Student: The target is a peptidase S24/S26A/S26B/S26C domain-containing protein from unclassified Gammaproteobacteria: MLNLFQVSGVSMMPSYKPRQYVLSFASRNIKKDDVIVFKDSKNEKFIKRVSWVNNEKFKVQSDNKNYPSVILGKVLETKDIIGKVIFKF

The starting antibody Fv, numbered sequentially along each chain, is: VH: EVQLVQSGAEVKKPGASVKVSCKASGYNFTNLYIHWVRQAPGQGLEWMGRIRPEDGETNYAQKFQGRVTMTRDTSISTAYMELSRLRSDDTAVYYCARGIGDYWGQGTLVTVSS VL: QSVLTQPPSVSEAPRQRVTISCSGSSSKFDKANVHWYQQLPGKAPKLLIYYDEFRHAGVSDRFSGSKSGTSASLAISGLQSEDEADYYCAAHSFSLGTTVFGGGTKLTVL

This is the structural model for those sequences.
Amino acid sequence: MLNLFQVSGVSMMPSYKPRQYVLSFASRNIKKDDVIVFKDSKNEKFIKRVSWVNNEKFKVQSDNKNYPSVILGKVLETKDIIGKVIFKF
Amino acid sequence: EVQLVQSGAEVKKPGASVKVSCKASGYNFTNLYIHWVRQAPGQGLEWMGRIRPEDGETNYAQKFQGRVTMTRDTSISTAYMELSRLRSDDTAVYYCARGIGDYWGQGTLVTVSS
Amino acid sequence: QSVLTQPPSVSEAPRQRVTISCSGSSSKFDKANVHWYQQLPGKAPKLLIYYDEFRHAGVSDRFSGSKSGTSASLAISGLQSEDEADYYCAAHSFSLGTTVFGGGTKLTVL
């Protein structure tokens, strides 16, 4: 299943810019350096790069090292992954 | 609470070096660049360079290339800026800032006088 | 060698709107991202606007930023006496890994 999202923030710059669109493929089979879309407990959506994976847990990083994000370093669960980014425009 | 705390004011003679420290707390120190910015009395802000604390990679403003060295010690979440061959026009307040500058250190006055 | 130009000073009456410009002399300004900072006397700078248009948390919606290919602007509406400060733009280049500050603008509210 494919999903379309619009980038709203700056945390993935320069790779992904605000107002760009990304196309994701629904998959929870992720590896380090995949770019993914996932949700938190408030159903808020995030685009980030996978930094670490172990079984059903993962961590993420932002491509923009100037922009702070509290989600970095937290252990996240693969059940919250919406998909892997496969295209941007 | 995010905090950047800098070392105290210094008085130096021309030709000396100064090393200013910036201790970070309240976040993961390796997640964000540390930038160094100075401000001479009555003057504007001047970017000196930045360091990536994760691996120590640096990028300096051309004006300071060859005189500035930026380092860090991740074990104590501290960044350092050393400026060598000081001259009187290096008298300034030196700031550290994380990332886009959502938090700044309090500033360190360095006075260079003969 | 990039130069960012800001007016040295601007002034405007209370409750009015003021715009502070920031322009680059380099063709690479179009690809740079602009941040805006407020500095009160004797204080460290405070982030207002990042990446051209995004307002930092806790900053009043009276502050807004915009950028076109040749210049960027900080607008302040509903001017208050506590808005008197120095304002700096900064341009960041991801490709060069560098930041350049503008010369600063002193805002007077009269």
């Amino acid at each position: 299943m494919l999903n379309l999202f619009q980038v709203s923030g700056v945390s993935m710059m320069p790779s992904y810019k605000p107002r760009q669109y990304v196309l994701s493929f629904a998959s929870r089979n992720i590896k380090k350096d995949d770019v993914i879309v996932f949700k938190d407990s408030k159903n808020e959506k995030f685009i980030k790069r996978v930094s670490w994976v172990n079984n059903e847990k993962f961590k993420v990083q932002s491509d923009n090292k100037n922009y702070p994000s509290v989600i970095l370093g937290k252990v996240l669960e693969t059940k919250d992954i919406i998909g892997k980014v496969i295209f941007k425009f | 609470e995010v905090q950047l705390v800098q070392s105290g004011a210094e008085v130096k003679k021309p030709g000396a070096s100064v090393k200013v420290s910036c201790k970070a707390s309240g976040y993961n120190f390796t997640n964000l660049y540390i930038h160094w910015v100075r401000q001479a009395p009555g003057q504007g802000l001047e970017w000196m360079g930045r360091i990536r604390p994760e691996d120590g990679e640096t990028n300096y403003a051309q004006k300071f290339q060859g005189r500035v060295t930026m380092t860090r010690d991740t074990s104590i979440s501290t960044a350092y800026m050393e400026l060598s061959r000081l001259r009187s026009d290096d008298t300034a307040v030196y700031y550290c800032a994380r990332g886009i500058g959502d938090y700044w250190g309090q500033g360190t006055l360095v006075t260079v006088s003969s | 060698q990039s130069v960012l130009t800001q007016p040295p000073s601007v002034s405007e009456a209370p409750r009015q709107r003021v715009t502070i410009s920031c322009s680059g002399s380099s063709s690479k300004f179009d690809k740079a991202n602009v941040h805006w900072y407020q500095q009160l006397p004797g204080k460290a700078p405070k982030l207002l606007i990042y990446y051209d248009e995004f307002r930092h948390a806790g900053v009043s919606d009276r502050f807004s930023g915009s950028k076109s290919g040749t210049s960027a602007s900080l607008a302040i509406s509903g001017l208050q006496s506590e808005d008197e400060a120095d304002y700096y733009c900064a341009a960041h280049s991801f490709s060069l890994g560098t930041t350049v500050f503008g010369g600063g603008t002193k805002l007077t509210v009269l």

Tutor: All structures and outcomes here are computed predictions, and none has been checked by experiment.

Student: Judge the variant with L to F at heavy-chain position 32 and Y to F at light-chain position 51: does predicted binding drop?

Tutor: Yes, it drops. In the starting design, our baseline, heavy-chain L32 rests against target N66, Y67 and P68, while light-chain Y51 touches target V10 and M13 and hydrogen-bonds to N64. The variant cannot be placed reliably. Extra bulk at 32 or the missing hydroxyl at 51 could be responsible.

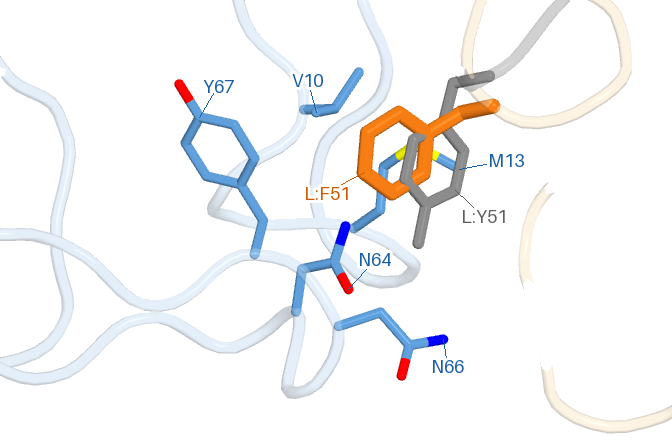
Y to F at light-chain position 51 near target V10, M13, N64, N66 and Y67, with the old side chain gray, the new orange and the target blue. In every panel, a dashed line is a polar contact in that particular model; some don't hold up in repeat predictions, and the text doesn't count them.

Student: With L to F at heavy-chain position 32 and Y to F at heavy-chain position 33, is the binder predicted to become less sticky?

Tutor: Yes, less sticky, and again its pose is uncertain. In the baseline, heavy-chain Y33 lies against target K65 and N66, with a backbone hydrogen bond to K65. Both trials share F32, which casts suspicion on that ring, though neither isolates it.

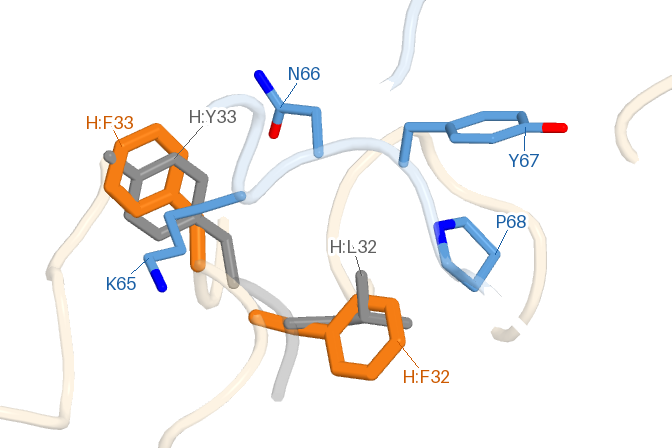
L to F and Y to F at heavy-chain positions 32 and 33, beside target K65, N66, Y67 and P68.

Student: Do N to Y at heavy-chain position 31 and R to D at heavy-chain position 52 reduce predicted affinity?

Tutor: No, they raise it greatly, and this becomes the baseline. Heavy-chain N31 only grazed target K65 and L72, whereas tyrosine lies against L72 and G73. Heavy-chain R52 had no stable partner, but aspartate forms a salt bridge with target K65, as heavy-chain E54 now does too. Reversing a positive charge near a lysine plausibly helps, as may the broader ring, but their shares cannot be separated.

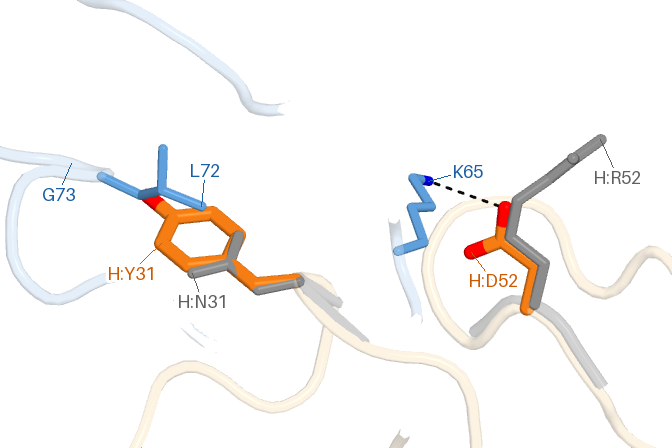
N to Y and R to D at heavy-chain positions 31 and 52, with target K65, L72 and G73.

Student: Judge L to E at heavy-chain position 32: does modelled binding drop?

Tutor: Yes, sharply, and no dependable pose emerges. The baseline's leucine sits against target Y67 and P68. Pressing a carboxylate onto those largely nonpolar rings probably costs it water without offering a compensating charge.

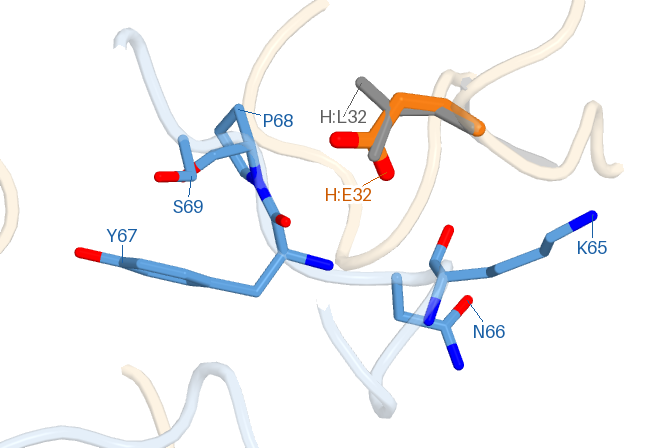
L to E at heavy-chain position 32, overlaid on the baseline pose near target K65 through S69.

Student: With Y to S at heavy-chain position 33 and R to Y at heavy-chain position 98, is the binder expected to be less sticky?

Tutor: Yes, far less, and its placement is unresolved. Serine offers little of the surface that heavy-chain Y33 lays against target K65 and N66. Heavy-chain R98, in CDR-H3, only brushed target P68, but replacing it might disturb that loop. Either edit could matter.

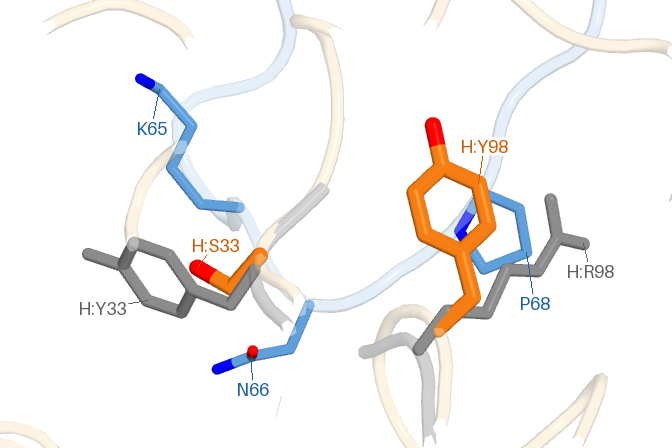
Y to S and R to Y at heavy-chain positions 33 and 98, near target K65, N66 and P68.

Student: Do Y to I at heavy-chain position 33 and F to L at light-chain position 54 reduce computed affinity?

Tutor: Yes, they reduce it. Isoleucine keeps the backbone bond and the contacts with target K65 and N66. Light-chain F54 covered target V10 and P18, while leucine scarcely reaches V10. That lost nonpolar contact is the more visible explanation, though unproven.

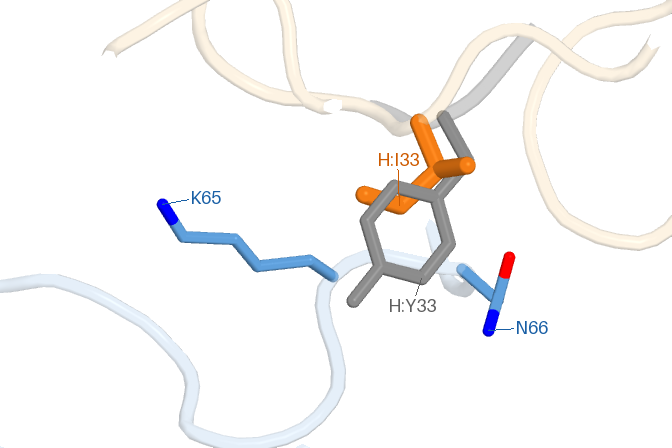
Y to I at heavy-chain position 33, beside target K65 and N66.

Student: Judge Y to R at heavy-chain position 33 with F to K at light-chain position 54: does predicted binding fall?

Tutor: Yes, it falls. Arginine keeps the backbone bond but stops packing against target N66, and lysine touches target V10 without P18. Heavy-chain D52 also loses its salt bridge to target K65, perhaps because the new positive charge competes, and light-chain Y50 slips off target V10.

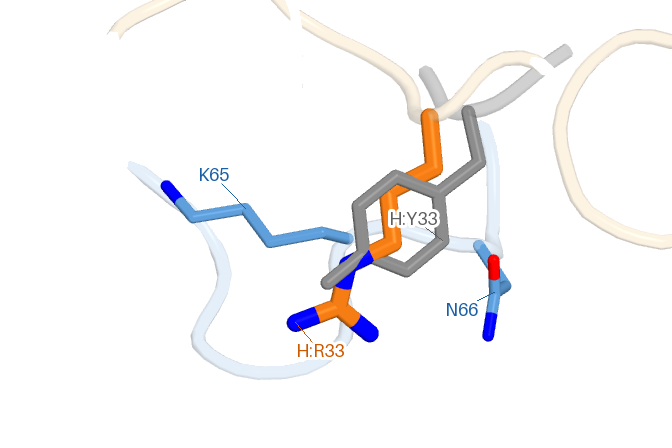
Y to R at heavy-chain position 33, with target K65 and N66.

Student: With Y to F at light-chain position 50 and E to W at light-chain position 53, does the modelled binder become less sticky?

Tutor: Yes, less sticky. Framework position 50 still touches target V10 and Y67, but has no hydroxyl to hydrogen-bond with Y67. Tryptophan leans on target R19 where glutamate made a salt bridge, and light-chain F94 loses target N64. Packing seems a poor substitute for these polar pairings.

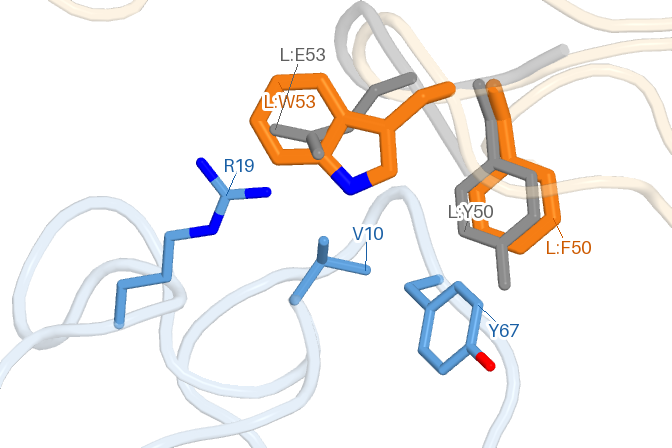
Y to F and E to W at light-chain positions 50 and 53, near target V10, R19 and Y67.

Student: Does R to D at heavy-chain position 98 reduce predicted affinity?

Tutor: Yes, it reduces it. Arginine's faint touch on target P68 disappears, and heavy-chain D102 contacts that proline instead. So small an exchange hardly explains the result; the arginine may help shape CDR-H3.

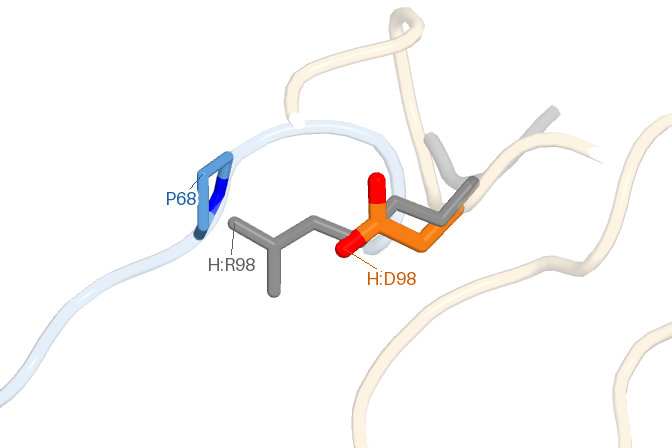
R to D at heavy-chain position 98, near target P68.

Student: Judge Y to L at heavy-chain position 31 with Y to W at light-chain position 51: does computed binding drop?

Tutor: Yes, it drops. Leucine keeps target L72 but misses G73. Tryptophan touches target V10 and N64, giving up M13 and the hydrogen bond to N64. Other contacts go too, including light-chain E53's salt bridge with target R19, so the larger ring may be shifting its neighbors.

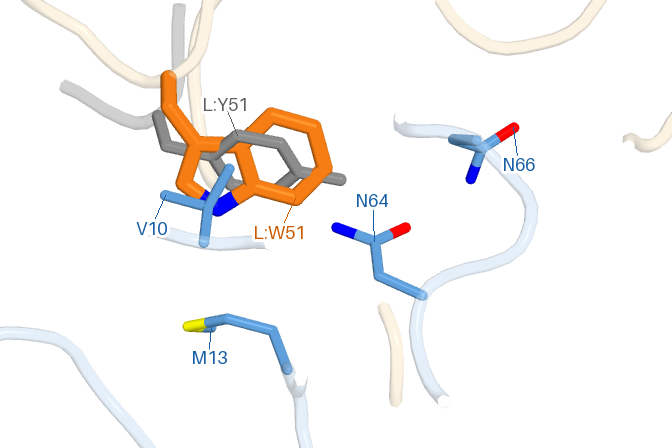
Y to W at light-chain position 51, among target V10, M13, N64 and N66.

Student: With G to H at heavy-chain position 99, is the binder predicted to be less sticky?

Tutor: Yes, much less, and no trustworthy pose remains. This CDR-H3 glycine just skims target K65 and N66. There may be no room for a ring, or the loop may need a backbone shape that glycine adopts easily.

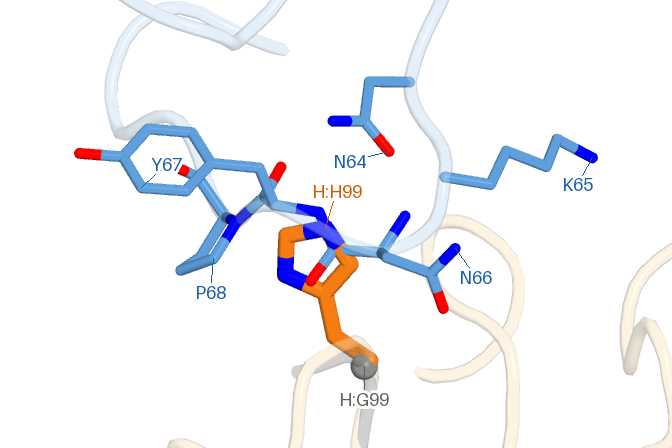
G to H at heavy-chain position 99, overlaid on the baseline pose near target N64 through P68.

Student: Do Y to H at heavy-chain position 33 and E to Y at light-chain position 53 reduce expected affinity?

Tutor: Yes, they reduce it. Histidine keeps its contacts with target K65 but loses N66, and heavy-chain Y31 leaves target G73. The new tyrosine touches and hydrogen-bonds to target R19, yet cannot pair charges as glutamate did. Both edits may contribute.

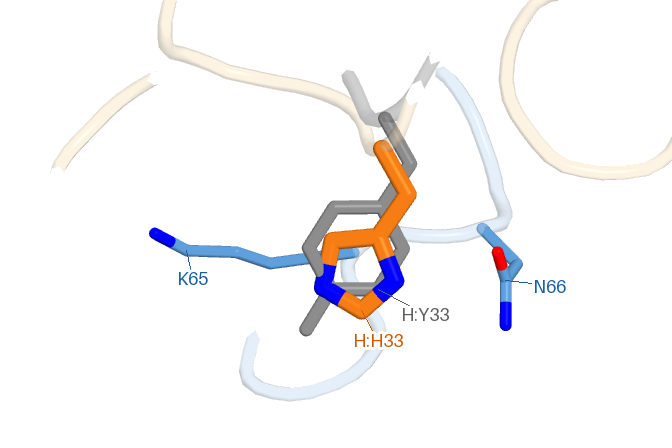
Y to H at heavy-chain position 33, next to target K65 and N66.

Student: Judge Y to W at heavy-chain position 33 with F to I at light-chain position 54: does modelled binding drop?

Tutor: Yes, it drops. Tryptophan preserves the contacts with target K65 and N66, but isoleucine misses target P18 and hardly meets V10. Light-chain Y50 loses target V10, and light-chain E53 its salt bridge. The F54 ring may steady this whole patch.

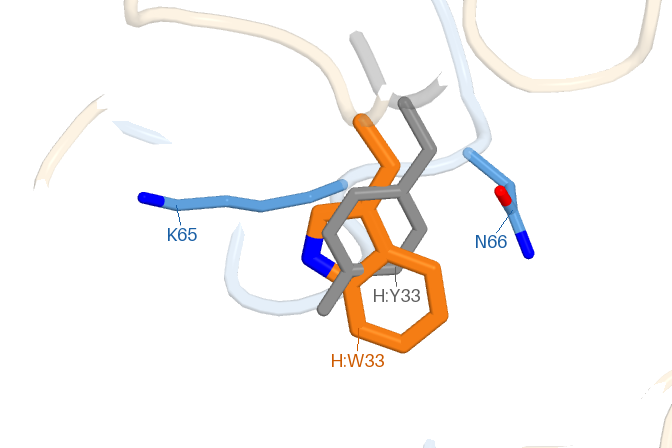
Y to W at heavy-chain position 33, alongside target K65 and N66.

Student: With I to D at heavy-chain position 100, does the binder become less sticky in the predictions?

Tutor: No, it becomes much stickier, and this is the new baseline. Like isoleucine, aspartate rests against target N66 and makes a backbone hydrogen bond to it, though it gives up Y67. These contacts do not explain the gain. A small polar side chain may simply suit the asparagine's surroundings better.

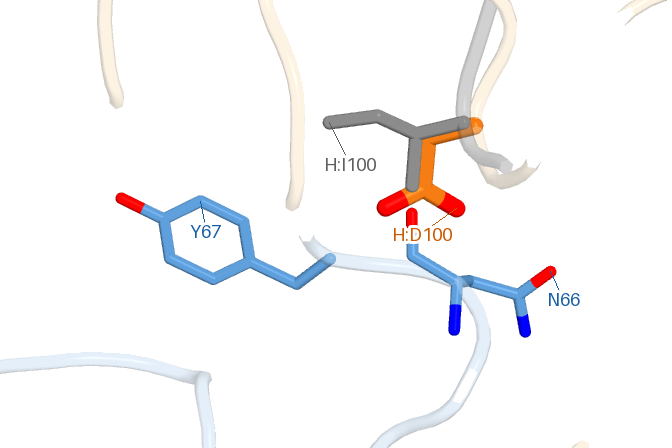
I to D at heavy-chain position 100, beside target N66 and Y67.

Student: Do E to T at light-chain position 53 and F to L at light-chain position 94 reduce predicted affinity?

Tutor: Yes, they reduce it. Leucine retains phenylalanine's contacts with target M13, P14 and N64, while threonine finds no lasting partner. The missing salt bridge to target R19 is the likelier cause, although the smaller leucine could also cost something.

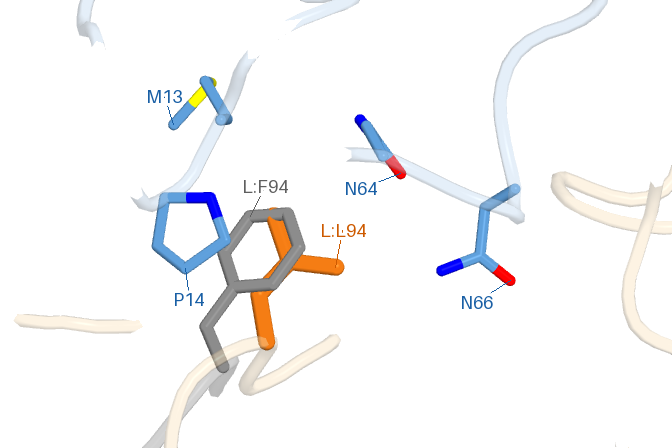
F to L at light-chain position 94, near target M13, P14, N64 and N66.

Student: Judge L to Y at heavy-chain position 32: does computed binding drop?

Tutor: Yes, it drops. Leucine touches target N66, Y67 and P68, but tyrosine keeps only P68. Alongside the phenylalanine and glutamate variants, this suggests a spot suited to a compact nonpolar side chain.

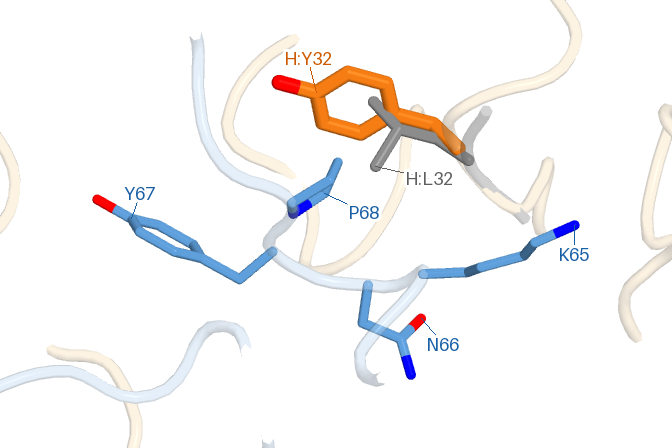
L to Y at heavy-chain position 32, with target K65, N66, Y67 and P68.

Student: Which design comes out best overall?

Tutor: The one carrying N to Y at heavy-chain position 31, R to D at 52 and I to D at 100. It is predicted to bind far better than the start, with a confidently modelled interface: VH: EVQLVQSGAEVKKPGASVKVSCKASGYNFTYLYIHWVRQAPGQGLEWMGRIDPEDGETNYAQKFQGRVTMTRDTSISTAYMELSRLRSDDTAVYYCARGDGDYWGQGTLVTVSS VL: QSVLTQPPSVSEAPRQRVTISCSGSSSKFDKANVHWYQQLPGKAPKLLIYYDEFRHAGVSDRFSGSKSGTSASLAISGLQSEDEADYYCAAHSFSLGTTVFGGGTKLTVL

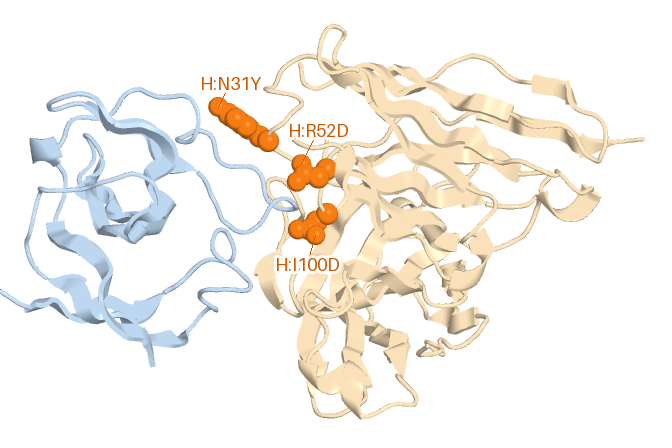
The final complex, target pale blue and binder pale orange, with side chains that differ from the start as orange spheres.

Student: What does this target want from a binder?

Tutor: The predictions favor a close heavy-chain fit around the target loop from K65 to P68. That means acidic D52 and E54 for target K65, Y33 along K65 and N66, and polar H35 and D100 for N66. Compact L32 meets target Y67 and P68, and the Y31 ring meets L72.

On the light chain, they favor aromatic Y50, Y51, F54 and F94 over target V10, M13, P14 and P18, with Y51 hydrogen-bonding to target N64 and acidic E53 pairing with target R19. These preferences are less certain, because light-chain edits always came paired with another edit.

They favor keeping heavy-chain R98 and G99, although both contact the target only lightly. They disfavor rings or a negative charge at heavy-chain position 32, positive charge near target K65, and giving up the light chain's salt bridge or its ring at position 54.